Mutating a minibinder against flagellar FliJ

The binder covers a long strip across two helices of the flagellar protein FliJ from Nitrosomonas. Tyrosines, phenylalanines and a histidine fill the middle of this surface, with leucines, alanines and charged or polar residues spread along it.

Target sequence: MPDKPTIEKLLDLTQKQSNDSARKLGKLNYQHQEAEKKLNLLLQYRQDYQIHLHNAAKNGIGQIEWQNFITFINKLDVAISEQRTAVKYAESNRDTEKKEYQSFQRKFNSYNTLSQRYQSAEKLKHKKTEQKELDEFSTNQYTRQSTKTK

The binder has 70 residues, arranged as an opening loop and two helices.

Starting sequence: MSASPPFLSASSVRSLIRAHRQFFRYLIRTARKKASKGGDPDDEAFLRAVTSAYKETRRRLEKLLKEVEA

Folding the sequences together gives this model.
């Protein structure tokens, strides 16, 4: 069992590690949210283009317009696939850091429990010493009064 | 097959911008020809709609390109 100065040092270290990890987790969560926004934007473009084709078909479209639509959709699907990979990477980075944060919190909680046990033991010692001093003071007052009156 | 596809690249977005332009180029040309023959408000409305759709999506794709390049 580590001594009290060592526990306090480990508390400070794990608190710092936890704070640093929390900041990194916030950045990774923001990056994940931004990646999701880009994916949703590309999916909206795909939906918009289906609407554009539908409206153009009402006016009659030729083979050139149809081929250009197919070319766009194929390129858009490649971009969507690339962005899905980016979202998965950002999610994995966030999830990995979340596990690191939880690990530092568990360590901090363990050291905090040990610190509280030392604090409780010190309070008990202080209470016993204070009571012993009160008992000795009362006895010494009684003894001094008794011996001086004689 | 052994490599994961890359993240969304500036090259992919530039390719989208070019393909977007090609699709709407012919739609806008056809819509102008119909509207210039005159008289039909549906032809004018269609020209305005395709022109607006082209400009809106182009602007958004160019913003996406800047974000990817940053």
């Amino acid at each position: 069992m580590p001594d009290k100065p060592t526990i306090e040092k480990l508390l400070d270290l794990t608190q710092k590690q936890s704070n640093d990890s929390a900041r990194k987790l916030g950045k990774l969560n923001y990056q994940h949210q931004e990646a999701e926004k880009k994916l949703n934007l590309l999916l909206q473009y795909r939906q918009d283009y289906q609407i554009h084709l539908h409206n153009a078909a009402k006016n009659g479209i030729g083979q050139i317009e149809w081929q250009n639509f197919i070319t766009f959709i194929n390129k858009l699907d490649v971009a969507i696939s690339e962005q899905r990979t980016a979202v998965k990477y950002a999610e994995s980075n966030r999830d990995t850091e979340k596990k690191e944060y939880q690990s530092f919190q568990r360590k901090f909680n363990s050291y905090n429990t040990l610190s509280q046990r030392y604090q409780s033991a010190e309070k008990l010692k202080h209470k016993k010493t204070e009571q012993k001093e009160l008992d000795e003071f009362s006895t010494n007052q009684y003894t001094r009064q008794s011996t001086k009156t004689k | 097959m052994s490599a994961s596809p890359p993240f969304l690249s500036a090259s992919s977005v530039r390719s989208l911008i070019r393909a977007h332009r090609q699709f709407f180029r012919y739609l806008i040309r056809t819509a102008r020809k119909k509207a210039s023959k005159g008289g039909d408000p549906d032809d004018e409305a269609f020209l305005r709609a395709v022109t607006s759709a082209y400009k809106e999506t182009r602007r958004r794709l160019e913003k996406l390109l800047k974000e990817v390049e940053a």

All structures and outcomes here are computed rather than measured, so every effect on binding is a prediction. Each design is made from, and compared with, the best one so far, called the template.

1. How does the design with P5S and H20W compare with the template in affinity? It is predicted to fall far short. Binder Pro5, in the loop, only grazes target Thr85, while His20, in the first helix, hydrogen-bonds to target Tyr49 and lies against Tyr49 and Phe72. The mutant has no reliable placement. Tryptophan may be too bulky for that spot, though the two mutations cannot be separated.

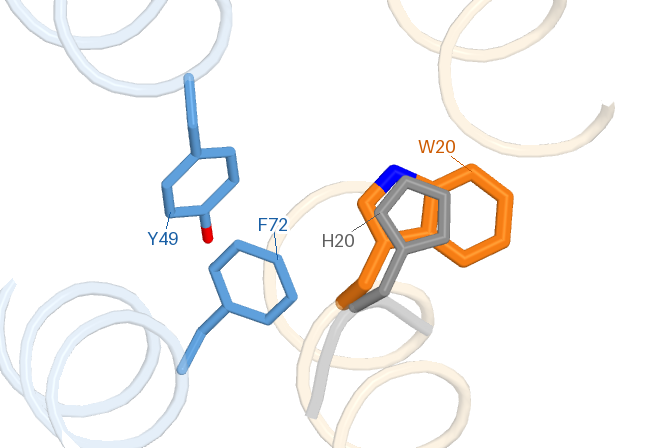
H20W, with the old side chain in gray, the new one in orange, and target Tyr49 and Phe72 in blue. These views use one predicted model apiece and draw its polar contacts as dashes; the text goes by what most predictions agree on, which may be fewer bonds.

2. Do F24I, R60N and E67R weaken or strengthen binding? They greatly weaken predicted binding. The binder's first helix sets Phe24 against target Tyr49 and His52. On its second helix, Arg60 rests on target Tyr45 and Glu67 brushes target Lys38. No dependable complex emerges, perhaps because isoleucine and asparagine cannot reach those rings as well.

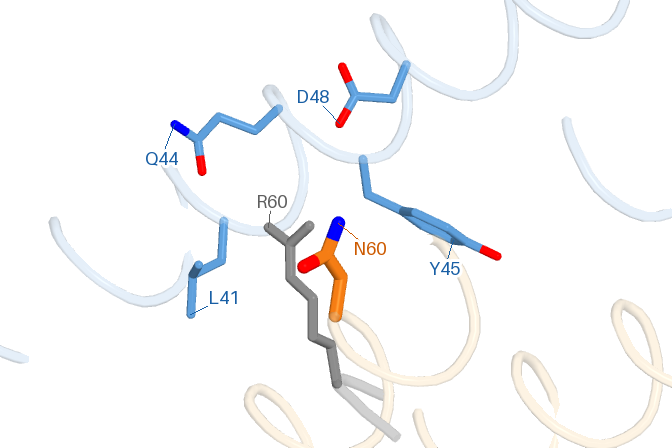
R60N beside target Leu41, Gln44, Tyr45 and Asp48.

3. Is the pair L16V and A53F helpful, harmful or neutral? It is very harmful to modelled binding. Binder Val16, in the first helix, keeps leucine's contacts with target Phe72, Lys75 and Leu76. In the second helix, Phe53 meets target Asp48, Tyr49 and His52, where alanine hardly reached His52. Among other shifts, binder Ser15 loses its hydrogen bond to target Lys75 and binder Thr30 gains one to target Glu65. These mixed changes do not explain so large a drop.

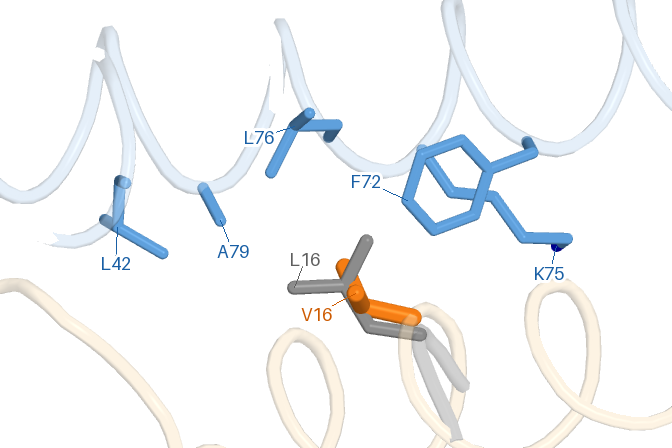
L16V near target Phe72, Lys75, Leu76 and Ala79.

4. Where do L16P, H20F and F23N leave affinity relative to the template? Far below it, the prediction says. All three sit in the binder's first helix, where Leu16 and His20 share target Phe72, and Phe23 contacts target Tyr49, Asn68 and Phe69. The mutant cannot be placed with confidence. Proline tends to break helices, phenylalanine lacks histidine's hydrogen-bonding atoms and asparagine gives up an aromatic face, so any could contribute.

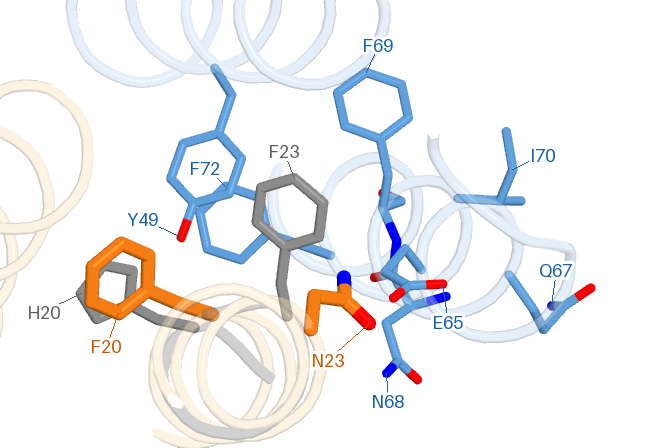
F23N and H20F, laid onto the earlier design's pose, near target Tyr49, Asn68, Phe69 and Phe72.

5. Does E56R weaken or strengthen binding? It strengthens predicted binding. Neither glutamate nor arginine at this second-helix position holds a steady contact with FliJ, and binder Phe46 loses its contact with target Asn59, so the contacts do not account for the gain. The charge reversal might act indirectly. E56R is carried forward in the new template.

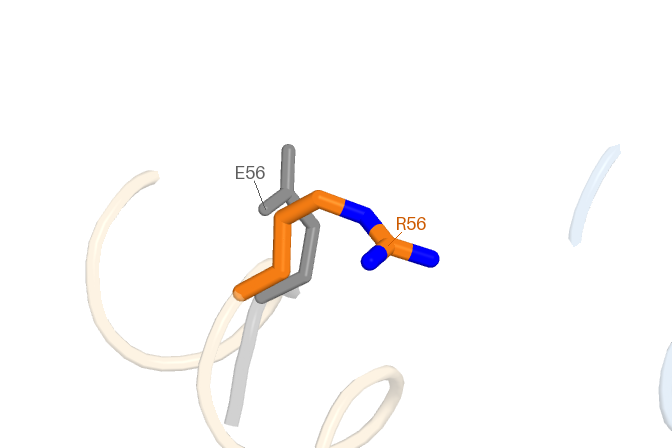
E56R, with no target residue close enough to be drawn.

6. Do Q22V and L64F help, hurt or change nothing? They help computed binding. In the binder's second helix, Leu64 reached only target Lys38, whereas Phe64 also covers Leu41, Leu42 and Tyr45. In the first helix, Val22 just skims target Asn68, with which Gln22 had a backbone hydrogen bond. Binder Phe46 and Thr57 also gain contacts. A broader ring on a largely hydrophobic patch is a plausible reason, though it is not isolated here. Both mutations join the template.

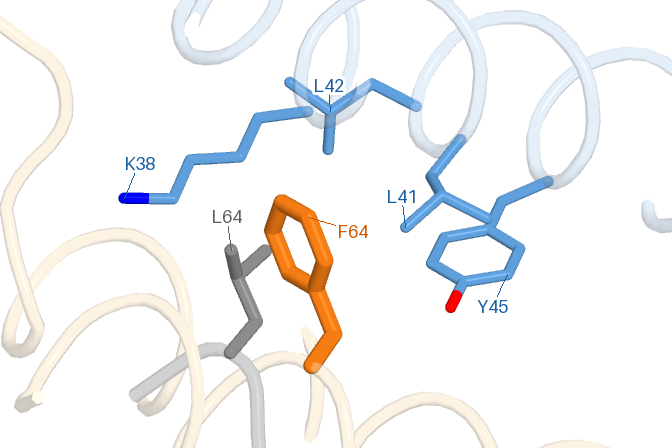
L64F with target Lys38, Leu41, Leu42 and Tyr45.

7. How does a design with F7W, F24Y and E67P measure up to the template? Its expected affinity is much lower. Binder Phe7, in the loop, lay against target Thr85, Ala86 and Tyr89, but tryptophan merely grazes Ala86. Binder Tyr24 retains target Tyr49 and His52, while Pro67 loses glutamate's faint contacts and may disturb the end of the second helix. The blame cannot be apportioned.

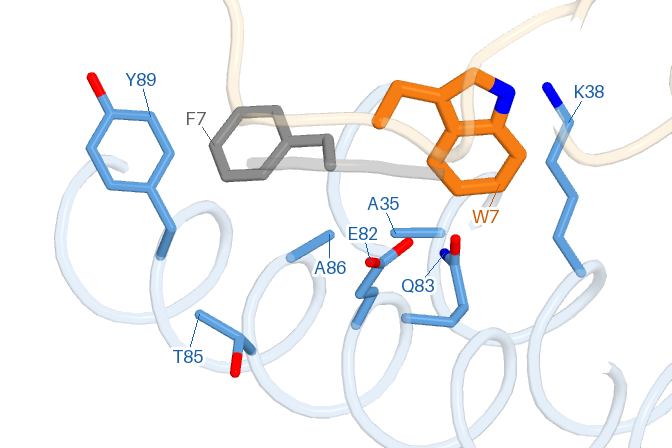
F7W near target Thr85, Ala86 and Tyr89.

8. Is binding weaker or stronger with F23L and F46R? It is predicted to be much weaker. Binder Leu23 keeps target Asn68 and Phe69 and adds Phe72, but gives up Tyr49 and Glu65. In the second helix, Arg46 finds no steady partner where Phe46 covered target Ala56 and Asn59. Losing either flat ring may loosen the fit, despite some new contacts elsewhere.

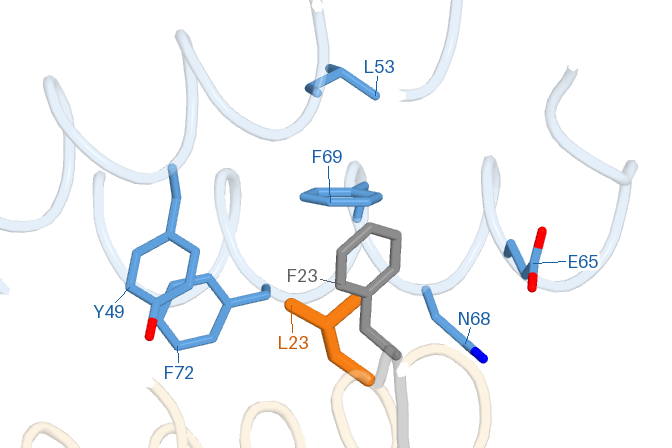
F23L among target Tyr49, Glu65, Asn68, Phe69 and Phe72.

9. How does F7S compare with the template? It matches it closely in predicted affinity. Serine gives up the ring's packing against target Thr85, Ala86 and Tyr89, leaving only light contact with Glu82 and Ala86. Binder Pro5 and Pro6 now settle against target Tyr89 and may compensate. A ring with visible contacts can thus be dispensable. The template keeps Phe7.

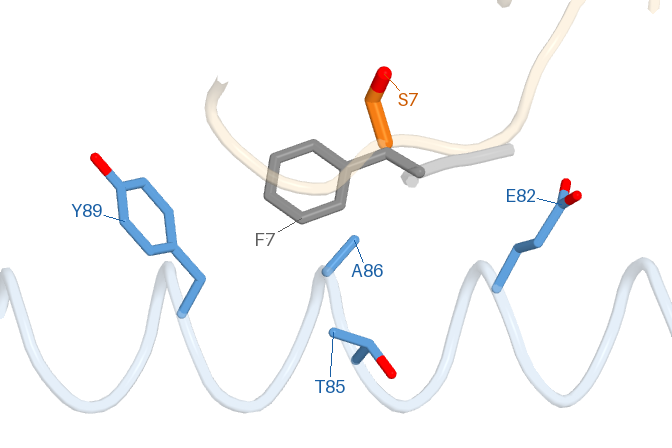
F7S with target Glu82, Thr85, Ala86 and Tyr89.

10. Do H20R and F46S weaken or strengthen binding? They weaken it sharply in the prediction. Binder His20 sat against target Tyr49 and Phe72, and binder Phe46 against target Ala56 and Asn59. No trustworthy arrangement is found for the mutant. A long, charged arginine may suit the aromatic site poorly, and serine offers little surface to replace a ring.

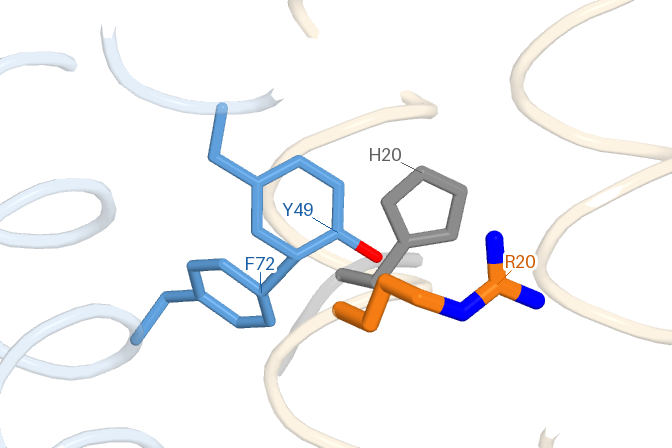
H20R beside target Tyr49 and Phe72.

11. Are L16K, F46Y and E67F together helpful, harmful or neutral? They badly harm predicted binding. Binder Leu16 nestled among target Phe72, Lys75 and Leu76, where lysine would bring a positive charge beside hydrophobic groups and another lysine. That is only a possible cause, since the mutant's position is uncertain and the second-helix mutations, near target Ala56 and Lys38, may also matter.

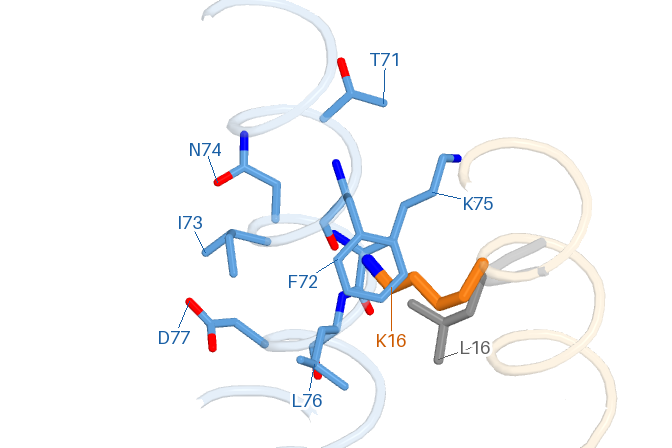
L16K, laid onto the earlier design's pose, near target Phe72, Lys75 and Leu76.

12. How does the combination F7K, F24Q and A53Q fare against the template? Its computed affinity falls far short. It removes binder rings that faced target Tyr89 and target Tyr49 and His52, and enlarges an alanine next to that histidine. No convincing complex results. Since position 7 tolerated serine, the loss of binder Phe24 is a reasonable suspect, though the other mutations are not cleared.

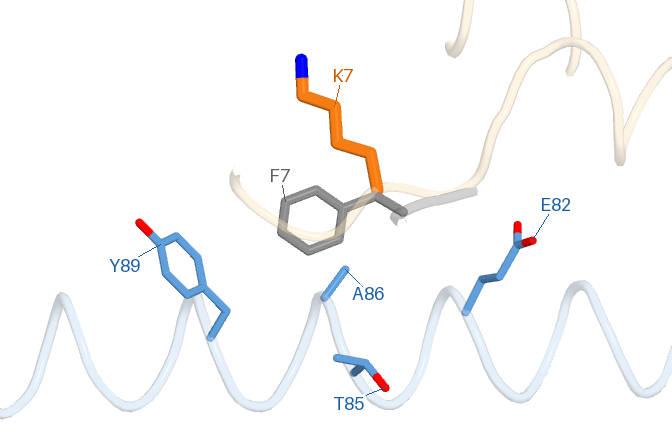
F7K near target Glu82, Thr85, Ala86 and Tyr89.

13. Do L8A, L16V and V22L loosen or tighten binding? They are predicted to loosen it greatly. Binder Leu8, in the loop, touched target Ala79, close to where binder Leu16 met target Phe72, Lys75 and Leu76. Binder Val22 hardly reached target Asn68. Shortening both leucines could leave a gap, but there is no reliable complex in which to check.

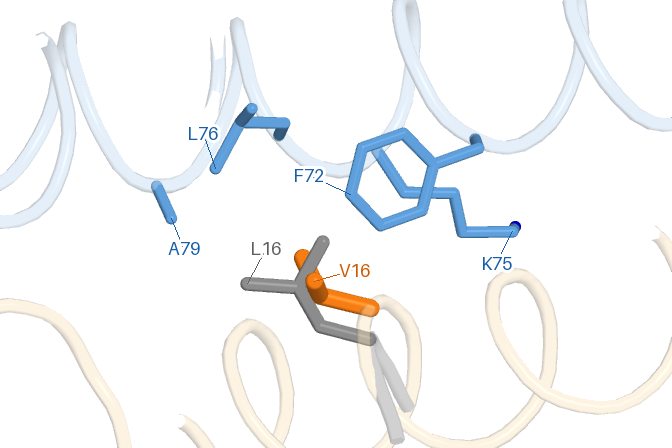
L16V with target Phe72, Lys75, Leu76 and Ala79.

14. Do S12T, L16V and A53F help, hurt or make no difference? They help modelled binding. Binder Thr12, in the first helix, keeps serine's hydrogen bond to target Glu82 and adds packing against Val78, Ala79 and Glu82. Binder Val16 retains leucine's partners, and binder Phe53 again spreads over target Asp48, Tyr49 and His52. The latter two mutations fared badly in design 3, so context matters. Threonine's extra methyl may offset the shorter valine, but E56R, Q22V and L64F are now present too. All three mutations enter the template.

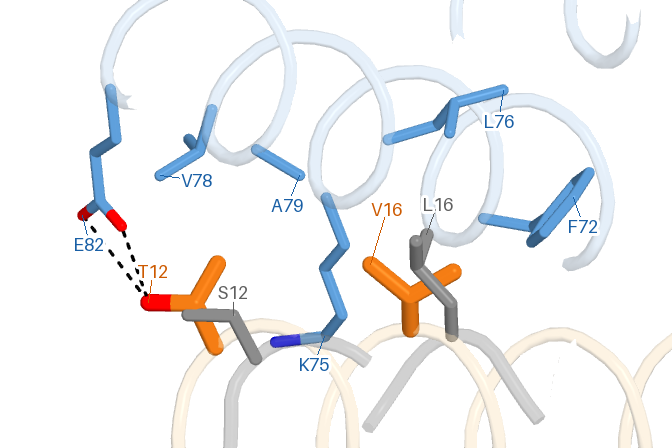
L16V and S12T along target Phe72, Lys75, Leu76, Val78, Ala79 and Glu82.

15. How does affinity with S15W and A19Y compare with the template's? It is expected to be far lower. In the binder's first helix, Ser15 lightly touched target Lys75, and Ala19 fitted against target Phe72 and Lys75. The mutant finds no dependable placement, possibly because large rings hold the helix away from a surface it approached closely.

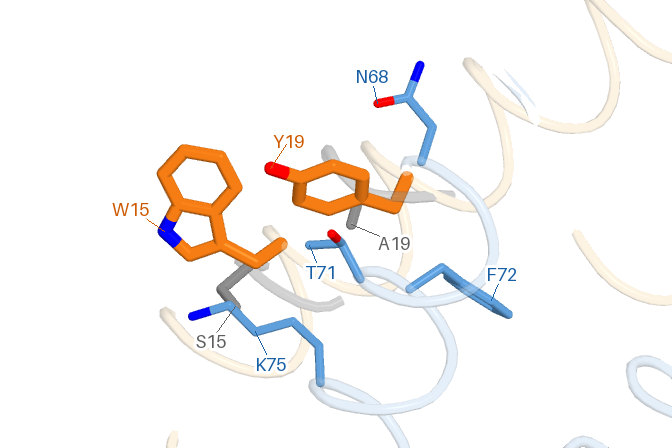
A19Y and S15W near target Asn68, Thr71, Phe72 and Lys75.

16. Do F7N and S15E weaken or strengthen binding? Neither, as predicted binding holds about steady. Binder Asn7 sheds most of the ring's contacts, while binder Pro6 picks up target Tyr89. Binder Glu15 turns a faint contact with target Lys75 into a salt bridge, but binder Ala19 loses touch with that lysine. The changes may cancel, or an exposed charge pair may be worth little. Neither mutation is kept.

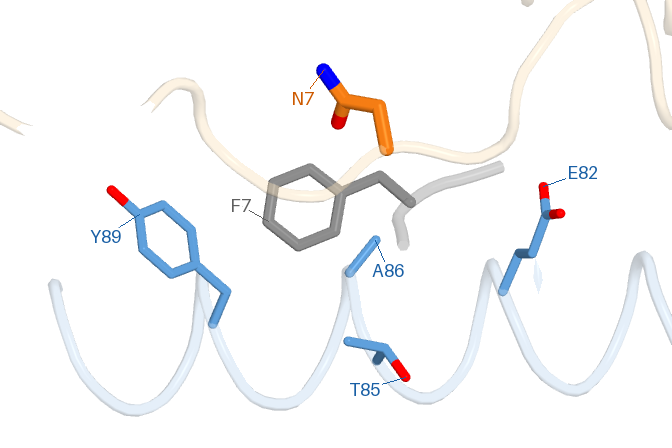
F7N with target Glu82, Thr85, Ala86 and Tyr89.

17. Is the pair F64L and K66R helpful, harmful or neutral? It does great harm to computed binding. Binder Leu64 retains target Lys38 but loses Leu41, Leu42 and Tyr45. Position 66, on the same binder helix, has no steady contact as lysine or arginine. Together with design 6, this points to the value of Phe64, although each comparison includes another mutation.

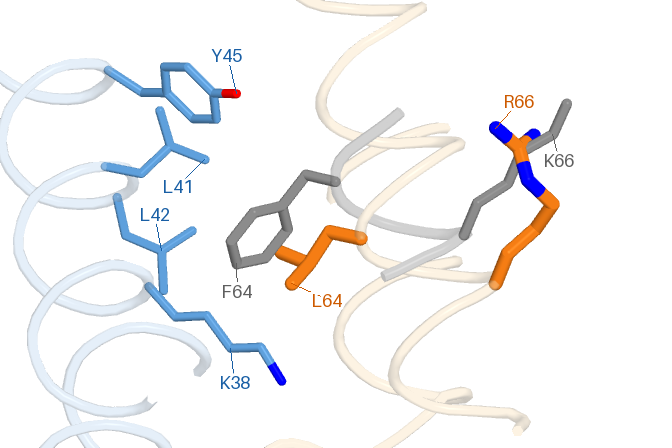
F64L and K66R, with target Lys38, Leu41, Leu42 and Tyr45.

18. How does R60S stand against the template? It falls short in predicted affinity. Binder Arg60 lay along target Tyr45 and formed a salt bridge with Asp48. Serine still touches that tyrosine and hydrogen-bonds to it, but the bridge disappears and binder Phe64 loses contact with the tyrosine. Arginine's reach and charge appear to serve better than a short hydrogen-bonding group.

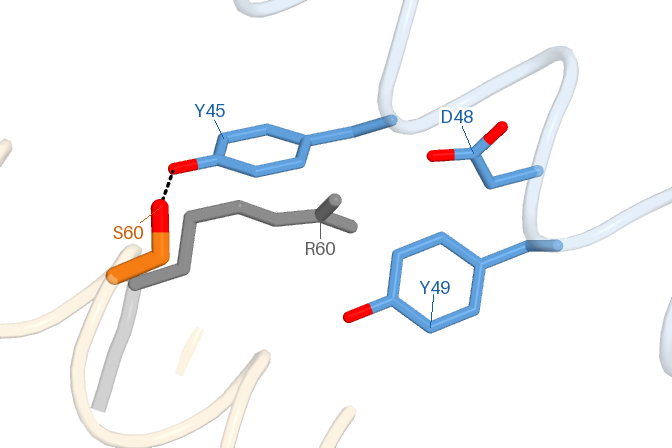
R60S beside target Tyr45, Asp48 and Tyr49.

19. Does L27Y weaken or strengthen binding? Neither, for modelled binding stays about level. Binder Leu27, in the first helix, only brushed target His52 and Glu65. Tyrosine reaches target Ala56, but binder Phe24 and Val50 lose target His52, and binder Phe53 loses target Asp48. Gain and loss may balance, and the template is unchanged.

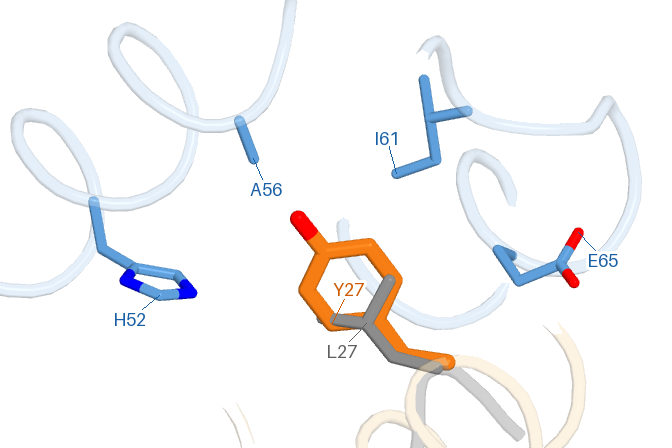
L27Y near target His52, Ala56, Ile61 and Glu65.

The best overall is design 14, which carries S12T, L16V, Q22V, A53F, E56R and L64F. It is predicted to bind far better than the starting design, and its interface is modelled with confidence.

Final sequence: MSASPPFLSASTVRSVIRAHRVFFRYLIRTARKKASKGGDPDDEAFLRAVTSFYKRTRRRLEKFLKEVEA

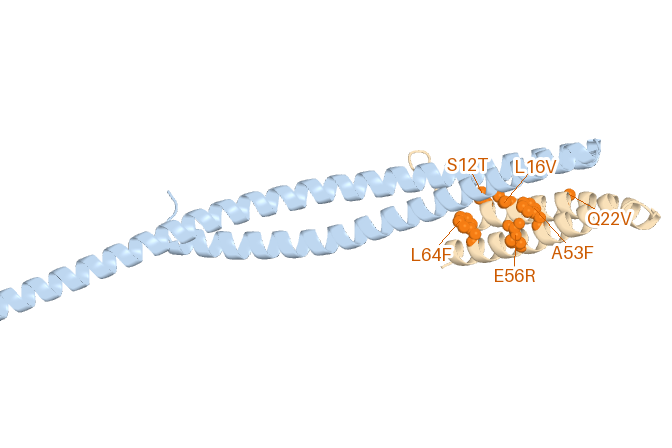
The whole final complex, with the target in pale blue, the binder in pale orange and side chains that differ from the start as orange spheres.

The predictions favor a binder that lays rings along FliJ's aromatic strip. On the binder's second helix, that means phenylalanine at 64 for target Leu41, Leu42 and Tyr45, and a long, positive side chain at 60 for target Tyr45 and Asp48. Arginine is also preferred to glutamate at binder position 56, for reasons the contacts do not reveal.

On the first helix, the predictions favor keeping binder His20, Phe23 and Phe24 against the cluster formed by target Tyr49, His52, Phe69 and Phe72. Every design that changes one of them, or Phe46 on the second helix, fares far worse, though always alongside other mutations. Binder Thr12, which both packs and hydrogen-bonds at target Glu82, is favored as a set with hydrophobic Val16 and aromatic Phe53. Binder positions 7 and 27 allow some variation.

The predictions argue against crowding binder positions 15 and 19 with large rings, putting proline in the helices, placing a charge at 16, or shrinking 60 or 64. Of these cautions, only the one at position 60 rests on a mutation tested alone.